Researcher: The target is the regulatory protein RecX from Bacteroidales.

Target sequence: MLSEHCLLFFRIFVDRTATKPMNAKKPITIEAALHRAAALCSRGEQAPADVHDKLMRWGLNAADAHQVVTRLRTENFLSDERFAVAFVRDKFRFNGWGRIKIAFMLRQKQLPAAVIDDALQQIDAEEYRTTLDRLLQSRVRSLAGRPDEAARASLLRFAAGRGFEPAVFYPAVDCALRQAGYGQSEE

Starting minibinder sequence: QFNFDDIAQLFKLPLASARRGGNDPDDLEDLRQMRMLLRWMMRRRRENSGGGDNDDDDFDFFDFRRRRR

Here is the predicted structure of the unmutated complex.
Amino acid sequence: MLSEHCLLFFRIFVDRTATKPMNAKKPITIEAALHRAAALCSRGEQAPADVHDKLMRWGLNAADAHQVVTRLRTENFLSDERFAVAFVRDKFRFNGWGRIKIAFMLRQKQLPAAVIDDALQQIDAEEYRTTLDRLLQSRVRSLAGRPDEAARASLLRFAAGRGFEPAVFYPAVDCALRQAGYGQSEE
Amino acid sequence: QFNFDDIAQLFKLPLASARRGGNDPDDLEDLRQMRMLLRWMMRRRRENSGGGDNDDDDFDFFDFRRRRR
Repeated sequence: MLSEHCLLFFRIFVDRTATKPMNAKKPITIEAALHRAAALCSRGEQAPADVHDKLMRWGLNAADAHQVVTRLRTENFLSDERFAVAFVRDKFRFNGWGRIKIAFMLRQKQLPAAVIDDALQQIDAEEYRTTLDRLLQSRVRSLAGRPDEAARASLLRFAAGRGFEPAVFYPAVDCALRQAGYGQSEE
Repeated sequence: QFNFDDIAQLFKLPLASARRGGNDPDDLEDLRQMRMLLRWMMRRRRENSGGGDNDDDDFDFFDFRRRRR
């Protein structure tokens, strides 16, 4: 699952940079494109926008690519909901991204907001906080010897840059600092 | 729960120095990521106040925030 999403993203980028003459191929028929795309979807969840782009790179015009995507949806090879859940799980568990960053990336794949919101709700609340705590504990070790205010600022920025929400990361950062010994003196 | 102003205020906090002087590369990378996300969120905020021609306004961080009880 994760490797397919990374490969699909990489292929889209590579194909755009290699659209120069290396990609002059005979046109594919709608039926051959449908079979190839269905096989791709069988190996892992795909974003419909990504499949649409692949179909056009294989030689279909936009109308035919849309027709193939519609067929794939009707036959349940494609699902916004399944893709969003798989993407959320992969990016949270393997990249340590918070909900804000995952949502941003799913919007770039043109998924509907309601689908994105429902998929993000499937992250277990305790697992979400535990993952952030682990990330912060790892980061705070690299801050040894820094003044308390600078260490706190670094952890807050780290959590925000990973796309975690302020309501989650403020308590988590304070906890990580206490566990690392910051703010223990009465001075 | 979620507030653009809370994220924007993090830019005002002091930067950690690298061991060899200058700004810490990790802080600079985190700032870059924060700036990217904040710019995207502020563009959607402006569009929701009536100016945009993009149909991305159905994504709402406040809706996402309201689901955290």

Modeller: All structures and binding outcomes here are computational predictions, not measurements.

Researcher: The first trial puts F61→M into the starting binder, our reference. Is the prediction better, worse or a tie?

Modeller: A tie, so the reference stays. Position 61 lies in the binder's third helix, where neither phenylalanine nor methionine keeps a steady hold on the target.

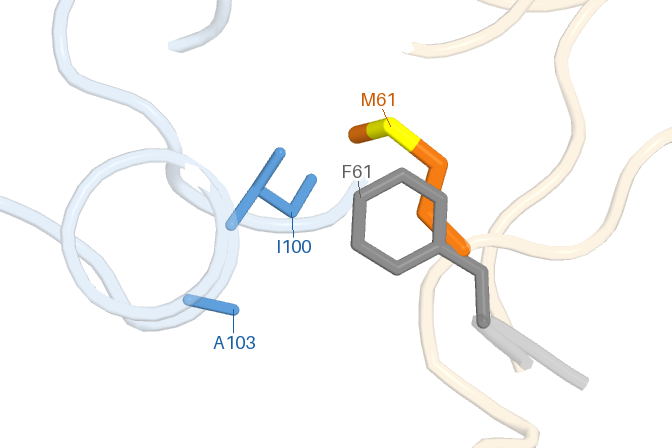
F61→M near target I100 and A103, with the old side chain gray, the new one orange and target residues blue. Dashes in these pictures mark polar contacts in a single prediction; some don't hold up in repeat predictions, and the text doesn't count them.

Researcher: For predicted binding, is D27→S an upgrade or a downgrade?

Modeller: A downgrade. D27, in the binder's second helix, hydrogen-bonds to target S154, and with serine the complex cannot be placed reliably. Serine is shorter and uncharged, so it probably makes a poorer partner in this arginine-rich part of the target.

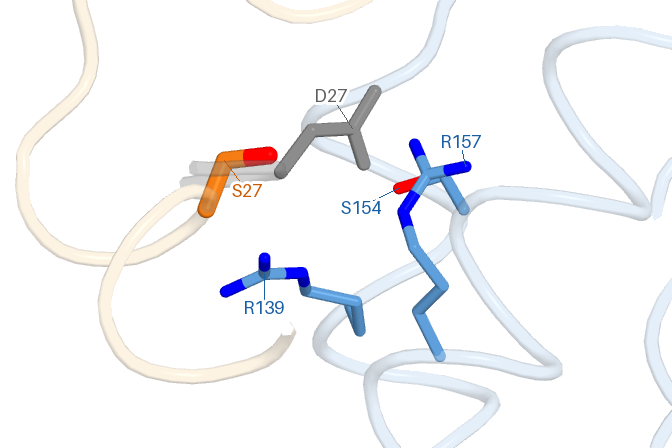
D27→S with target R139, S154 and R157.

Researcher: Does modelled binding survive A16→K + D27→S intact?

Modeller: No, it weakens sharply, and the binder's position is again uncertain. A16, in the first helix, rests against target R146. The pair fares worse than D27→S alone, which suggests that lysine adds its own penalty, perhaps by bringing a positive charge up to that arginine.

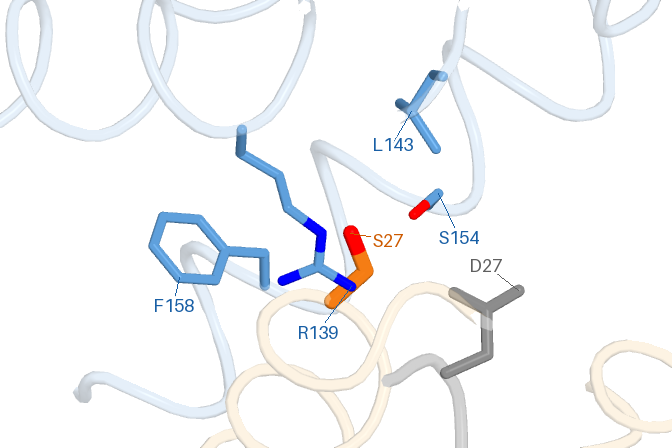
D27→S laid onto the earlier pose, with target R139, S154 and F158.

Researcher: Is predicted binding preserved, improved or reduced following D26→N?

Modeller: Preserved, and the reference is unchanged. Aspartate and asparagine both lie against target R139 from the second helix, while the binder's D27 picks up a salt bridge to target R146. The charge at 26 seems dispensable.

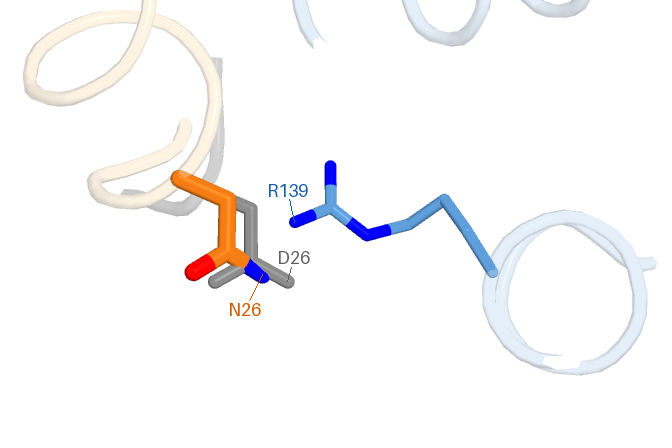
D26→N beside target R139.

Researcher: So if I introduce S17→N + W40→I, does expected binding go down?

Modeller: Yes, it drops, and no dependable binding mode emerges. S17, in the first helix, only grazes target R146, whereas W40, in the second, lies against target F104 and R107. Losing that broad ring is the likelier cause, since isoleucine offers less surface to a phenyl ring or an arginine, but the substitutions are not tested separately.

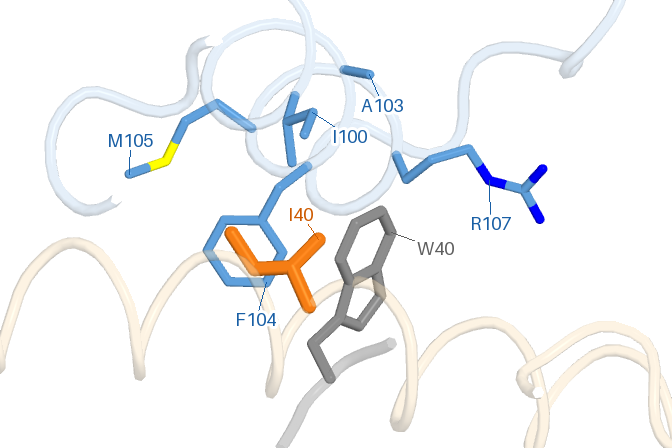
W40→I laid onto the earlier pose, with target A103, F104 and R107.

Researcher: Does R68→K improve predicted binding?

Modeller: No, it's roughly neutral. This swaps one positive side chain for another near the binder's C-terminus, and neither makes lasting contact with the target.

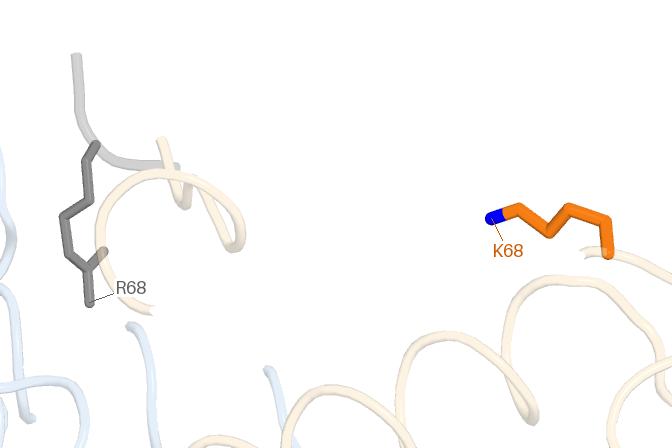
R68→K, with the old binder laid onto the new pose and no target residue close enough to draw.

Researcher: How would you tag the prediction for F61→W + F64→L: better, worse or tie?

Modeller: Tie. Both positions are in the third helix and start without stable target contacts. The larger W61 reaches target R107, while L64 stays unengaged. That added contact brings no evident gain, and the pair is not kept.

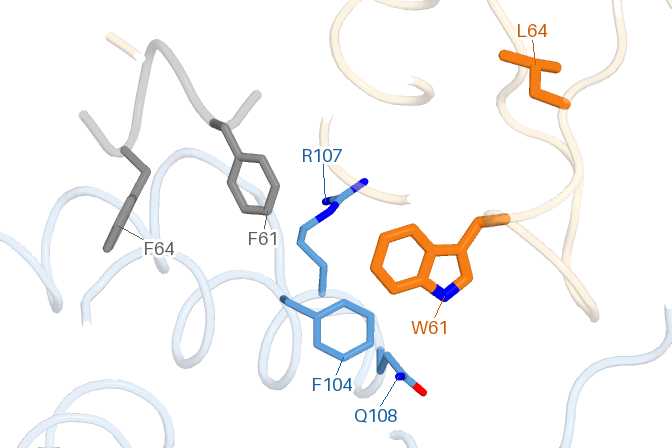
F61→W + F64→L, with the old binder laid onto the new pose, near target F104, R107 and Q108.

Researcher: Is D56→E an upgrade or a downgrade in the model?

Modeller: Neither; a sideways move. The longer acid, also in the third helix, finds no more of a partner than aspartate does. The binder's F59 now touches target D117, but the reference remains the starting design.

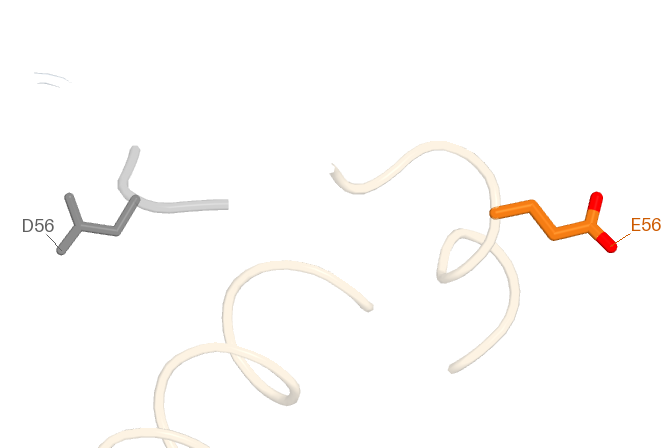
D56→E, with the old binder laid onto the new pose and no target residue within drawing range.

Researcher: Does predicted binding survive W40→Y intact?

Modeller: Yes, and it improves, making this the new reference. Tyrosine keeps tryptophan's contacts with target F104 and R107 and adds A103. It still offers an aromatic face, and its smaller ring may settle more closely against that target helix.

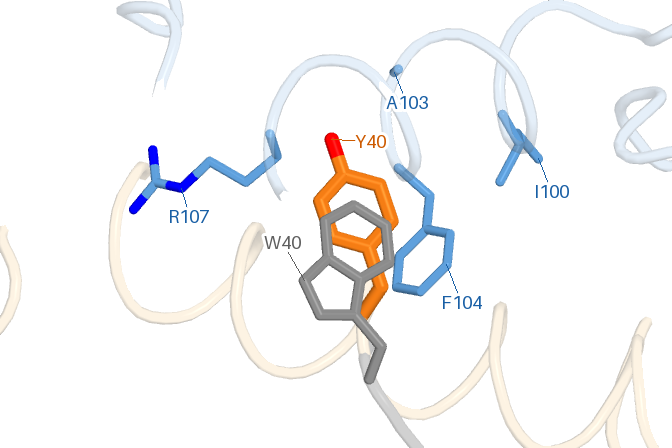
W40→Y with target A103, F104 and R107.

Researcher: Following Y40→L + M41→Y, is modelled binding preserved, improved or reduced?

Modeller: Reduced. L40 keeps target F104 but gives up A103 and R107 for Q108. Next door, M41 touches target I100, whereas Y41 meets F104 instead. The binder shifts: its F2 gains target R99, A103 and L120, but its D6, I7 and L10 lose contacts with target Y170, P166 and L156, respectively. Moving the ring along the helix apparently fails to replace Y40, though either substitution could be responsible.

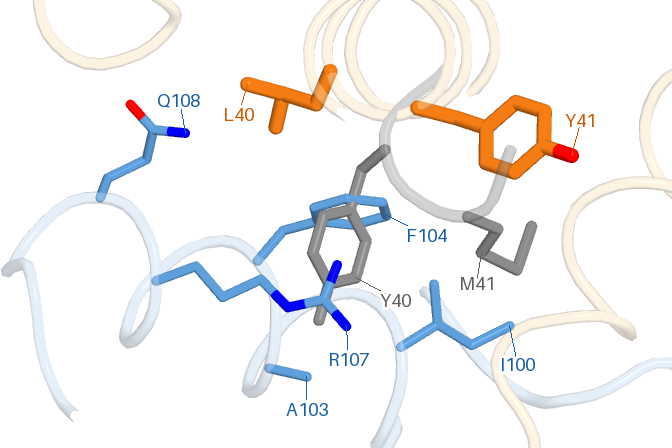
Y40→L + M41→Y with target I100, A103, F104, R107 and Q108.

Researcher: If I introduce D6→F + L37→Y, does predicted binding go down?

Modeller: Yes, it drops steeply, leaving no trustworthy pose. In the reference, D6 in the first helix touches target P166 and Y170, with a backbone hydrogen bond to the latter. L37, in the second helix, nestles among target I100, K101 and F104. Large rings could crowd either site, and this trial cannot tell them apart.

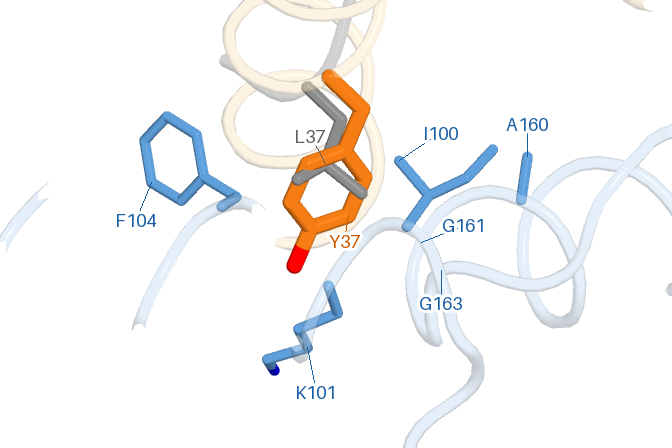
L37→Y with target I100, K101 and F104.

Researcher: Does Q33→I + Y40→I improve expected binding?

Modeller: No, it makes it much worse, and the binder's placement becomes doubtful. Q33, in the second helix, hydrogen-bonds to target K101 and touches G161; isoleucine's side chain cannot form that bond. Position 40 also loses the ring that meets target A103, F104 and R107. Every variant with an aliphatic residue there does worse, although each carries another substitution.

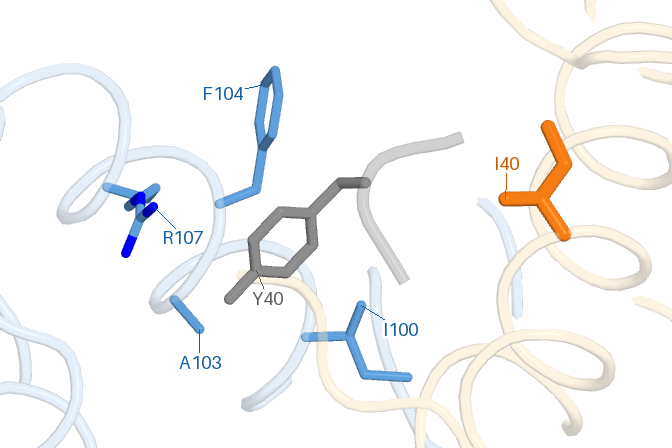
Y40→I laid onto the earlier pose, with target A103, F104 and R107.

Researcher: Tag the prediction for M34→I: better, worse or tie?

Modeller: Better, and it becomes the reference, with Y40 retained. Both side chains reach from the second helix to target R157 and A160, while the binder's L10 trades target F169 for R157. The contacts alone don't explain the gain. Possibly the stiffer, branched isoleucine fits the same spot with less flexibility to lose.

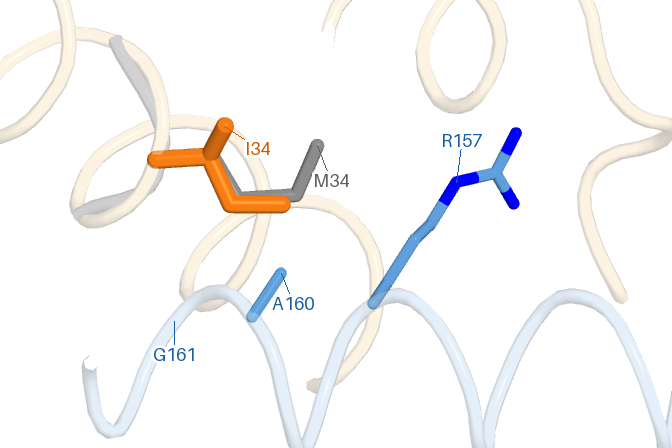
M34→I with target R157, A160 and G161.

Researcher: For computed binding, is D6→E an upgrade or a downgrade?

Modeller: Neither, so D6 stays. Glutamate still touches target P166 but loses Y170, including the backbone hydrogen bond, and the binder's D27 loses a salt bridge to target R157. Those particular interactions appear not to be essential here.

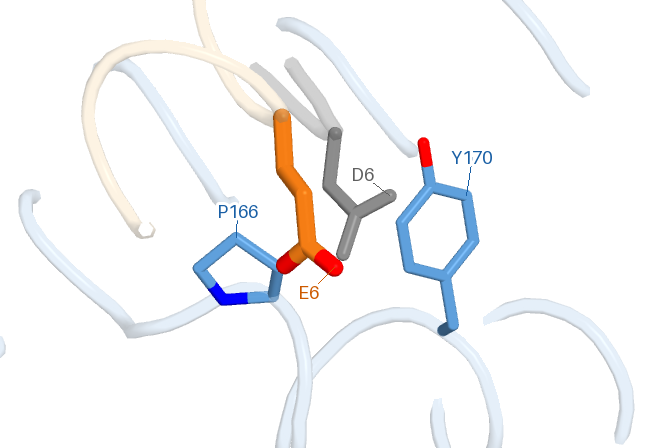
D6→E with target P166 and Y170.

Researcher: Does modelled binding survive D6→W intact?

Modeller: No, it weakens greatly. Tryptophan touches target P166 and Y170 and adds F169, but the backbone hydrogen bond goes. The binder's I7 also loses target P166, and its L10 loses R157. Since glutamate sheds that bond harmlessly, the likelier problem is bulk displacing the first helix, or the missing negative charge. Either would also fit the earlier variant containing D6→F.

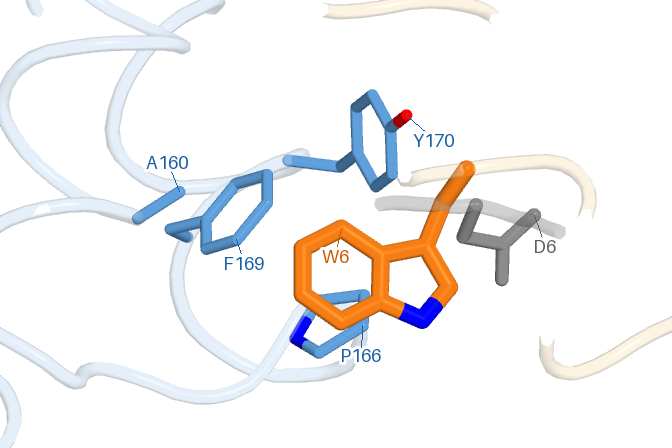
D6→W with target P166, F169 and Y170.

Researcher: Is predicted binding preserved, improved or reduced following P14→L + M36→L?

Modeller: Improved, and both substitutions join the reference. P14, in the first helix, has a backbone hydrogen bond to target R157, while L14 has no consistent contact. In the second helix, M36 rests on target F104, which L36 only brushes. The binder repositions: its Q9 meets target P166 and Y170, and its D6 hydrogen-bonds to the backbone of target A167 instead of to Y170. Its I7 and L10 lose target P166 and L156, respectively. Replacing proline may let the first helix form more regularly, but neither substitution can be credited alone.

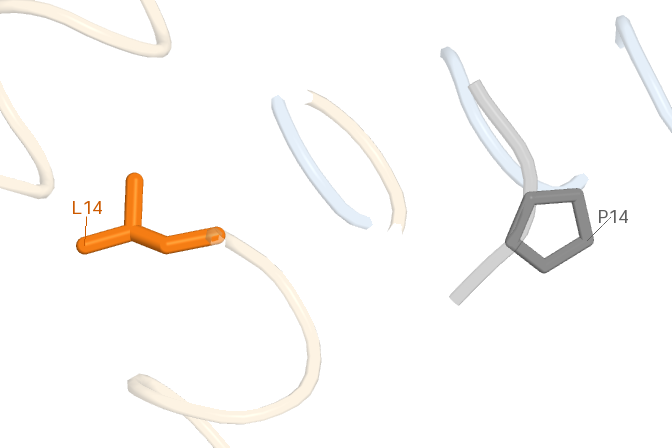
P14→L, with the old binder laid onto the new pose and no target residue near enough to show.

Researcher: So if I introduce L10→A + R69→Q, does expected binding go down?

Modeller: No, it goes up, and both are kept. In the first helix, L10 touches target P166 and F169, while A10 touches P166 and Y170. The binder's F2 gains target R99, A103 and L120, as the Q9 contacts and the bond from D6 to target A167 disappear. Neither residue at terminal position 69 engages the target steadily. A smaller side chain at 10 may let the helix seat differently, but removing a positive charge near a basic target could also help.

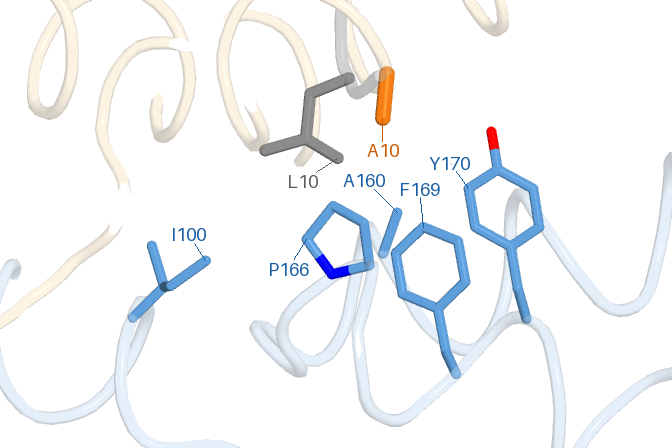
L10→A with target P166, F169 and Y170.

Researcher: Which design comes out best overall?

Modeller: That last one, carrying L10→A + P14→L + M34→I + M36→L + W40→Y + R69→Q. It is predicted to bind far better than the start, with a confidently modelled interface.

Final sequence: QFNFDDIAQAFKLLLASARRGGNDPDDLEDLRQIRLLLRYMMRRRRENSGGGDNDDDDFDFFDFRRRRQ

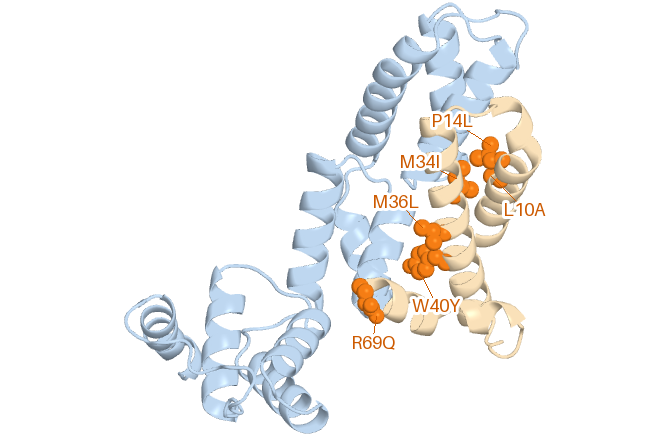
The final complex, with the target pale blue, the binder pale orange and side chains that differ from the start as orange spheres.

Researcher: What does this target want from a binder?

Modeller: The predictions favor a mostly nonpolar face bordered by charged and polar partners. On the binder's second helix, the clearest preferences are tyrosine at 40, against target A103, F104 and R107, and isoleucine at 34, against R157 and A160. Binder L37 and M41 cover target I100, and Q33 hydrogen-bonds to K101.

At the binder's N-terminal end, F2 sits among target R99, I100, A103, L120 and E165. Binder I7, A10, F11 and L14 line the target surface running from L156 to Y170, and position 6 suits an acid beside P166.

Binder D24, D27 and D30 pair with target R146, R157 and R139, respectively, and binder R44 with target D117. The substitutions tried in the third helix make little difference.

The predictions argue against tryptophan at 6 and serine at 27. Less certainly, because the evidence comes from paired substitutions, they also disfavor lysine at 16, isoleucine at 33, tyrosine at 37 or 41, and losing the aromatic ring at 40.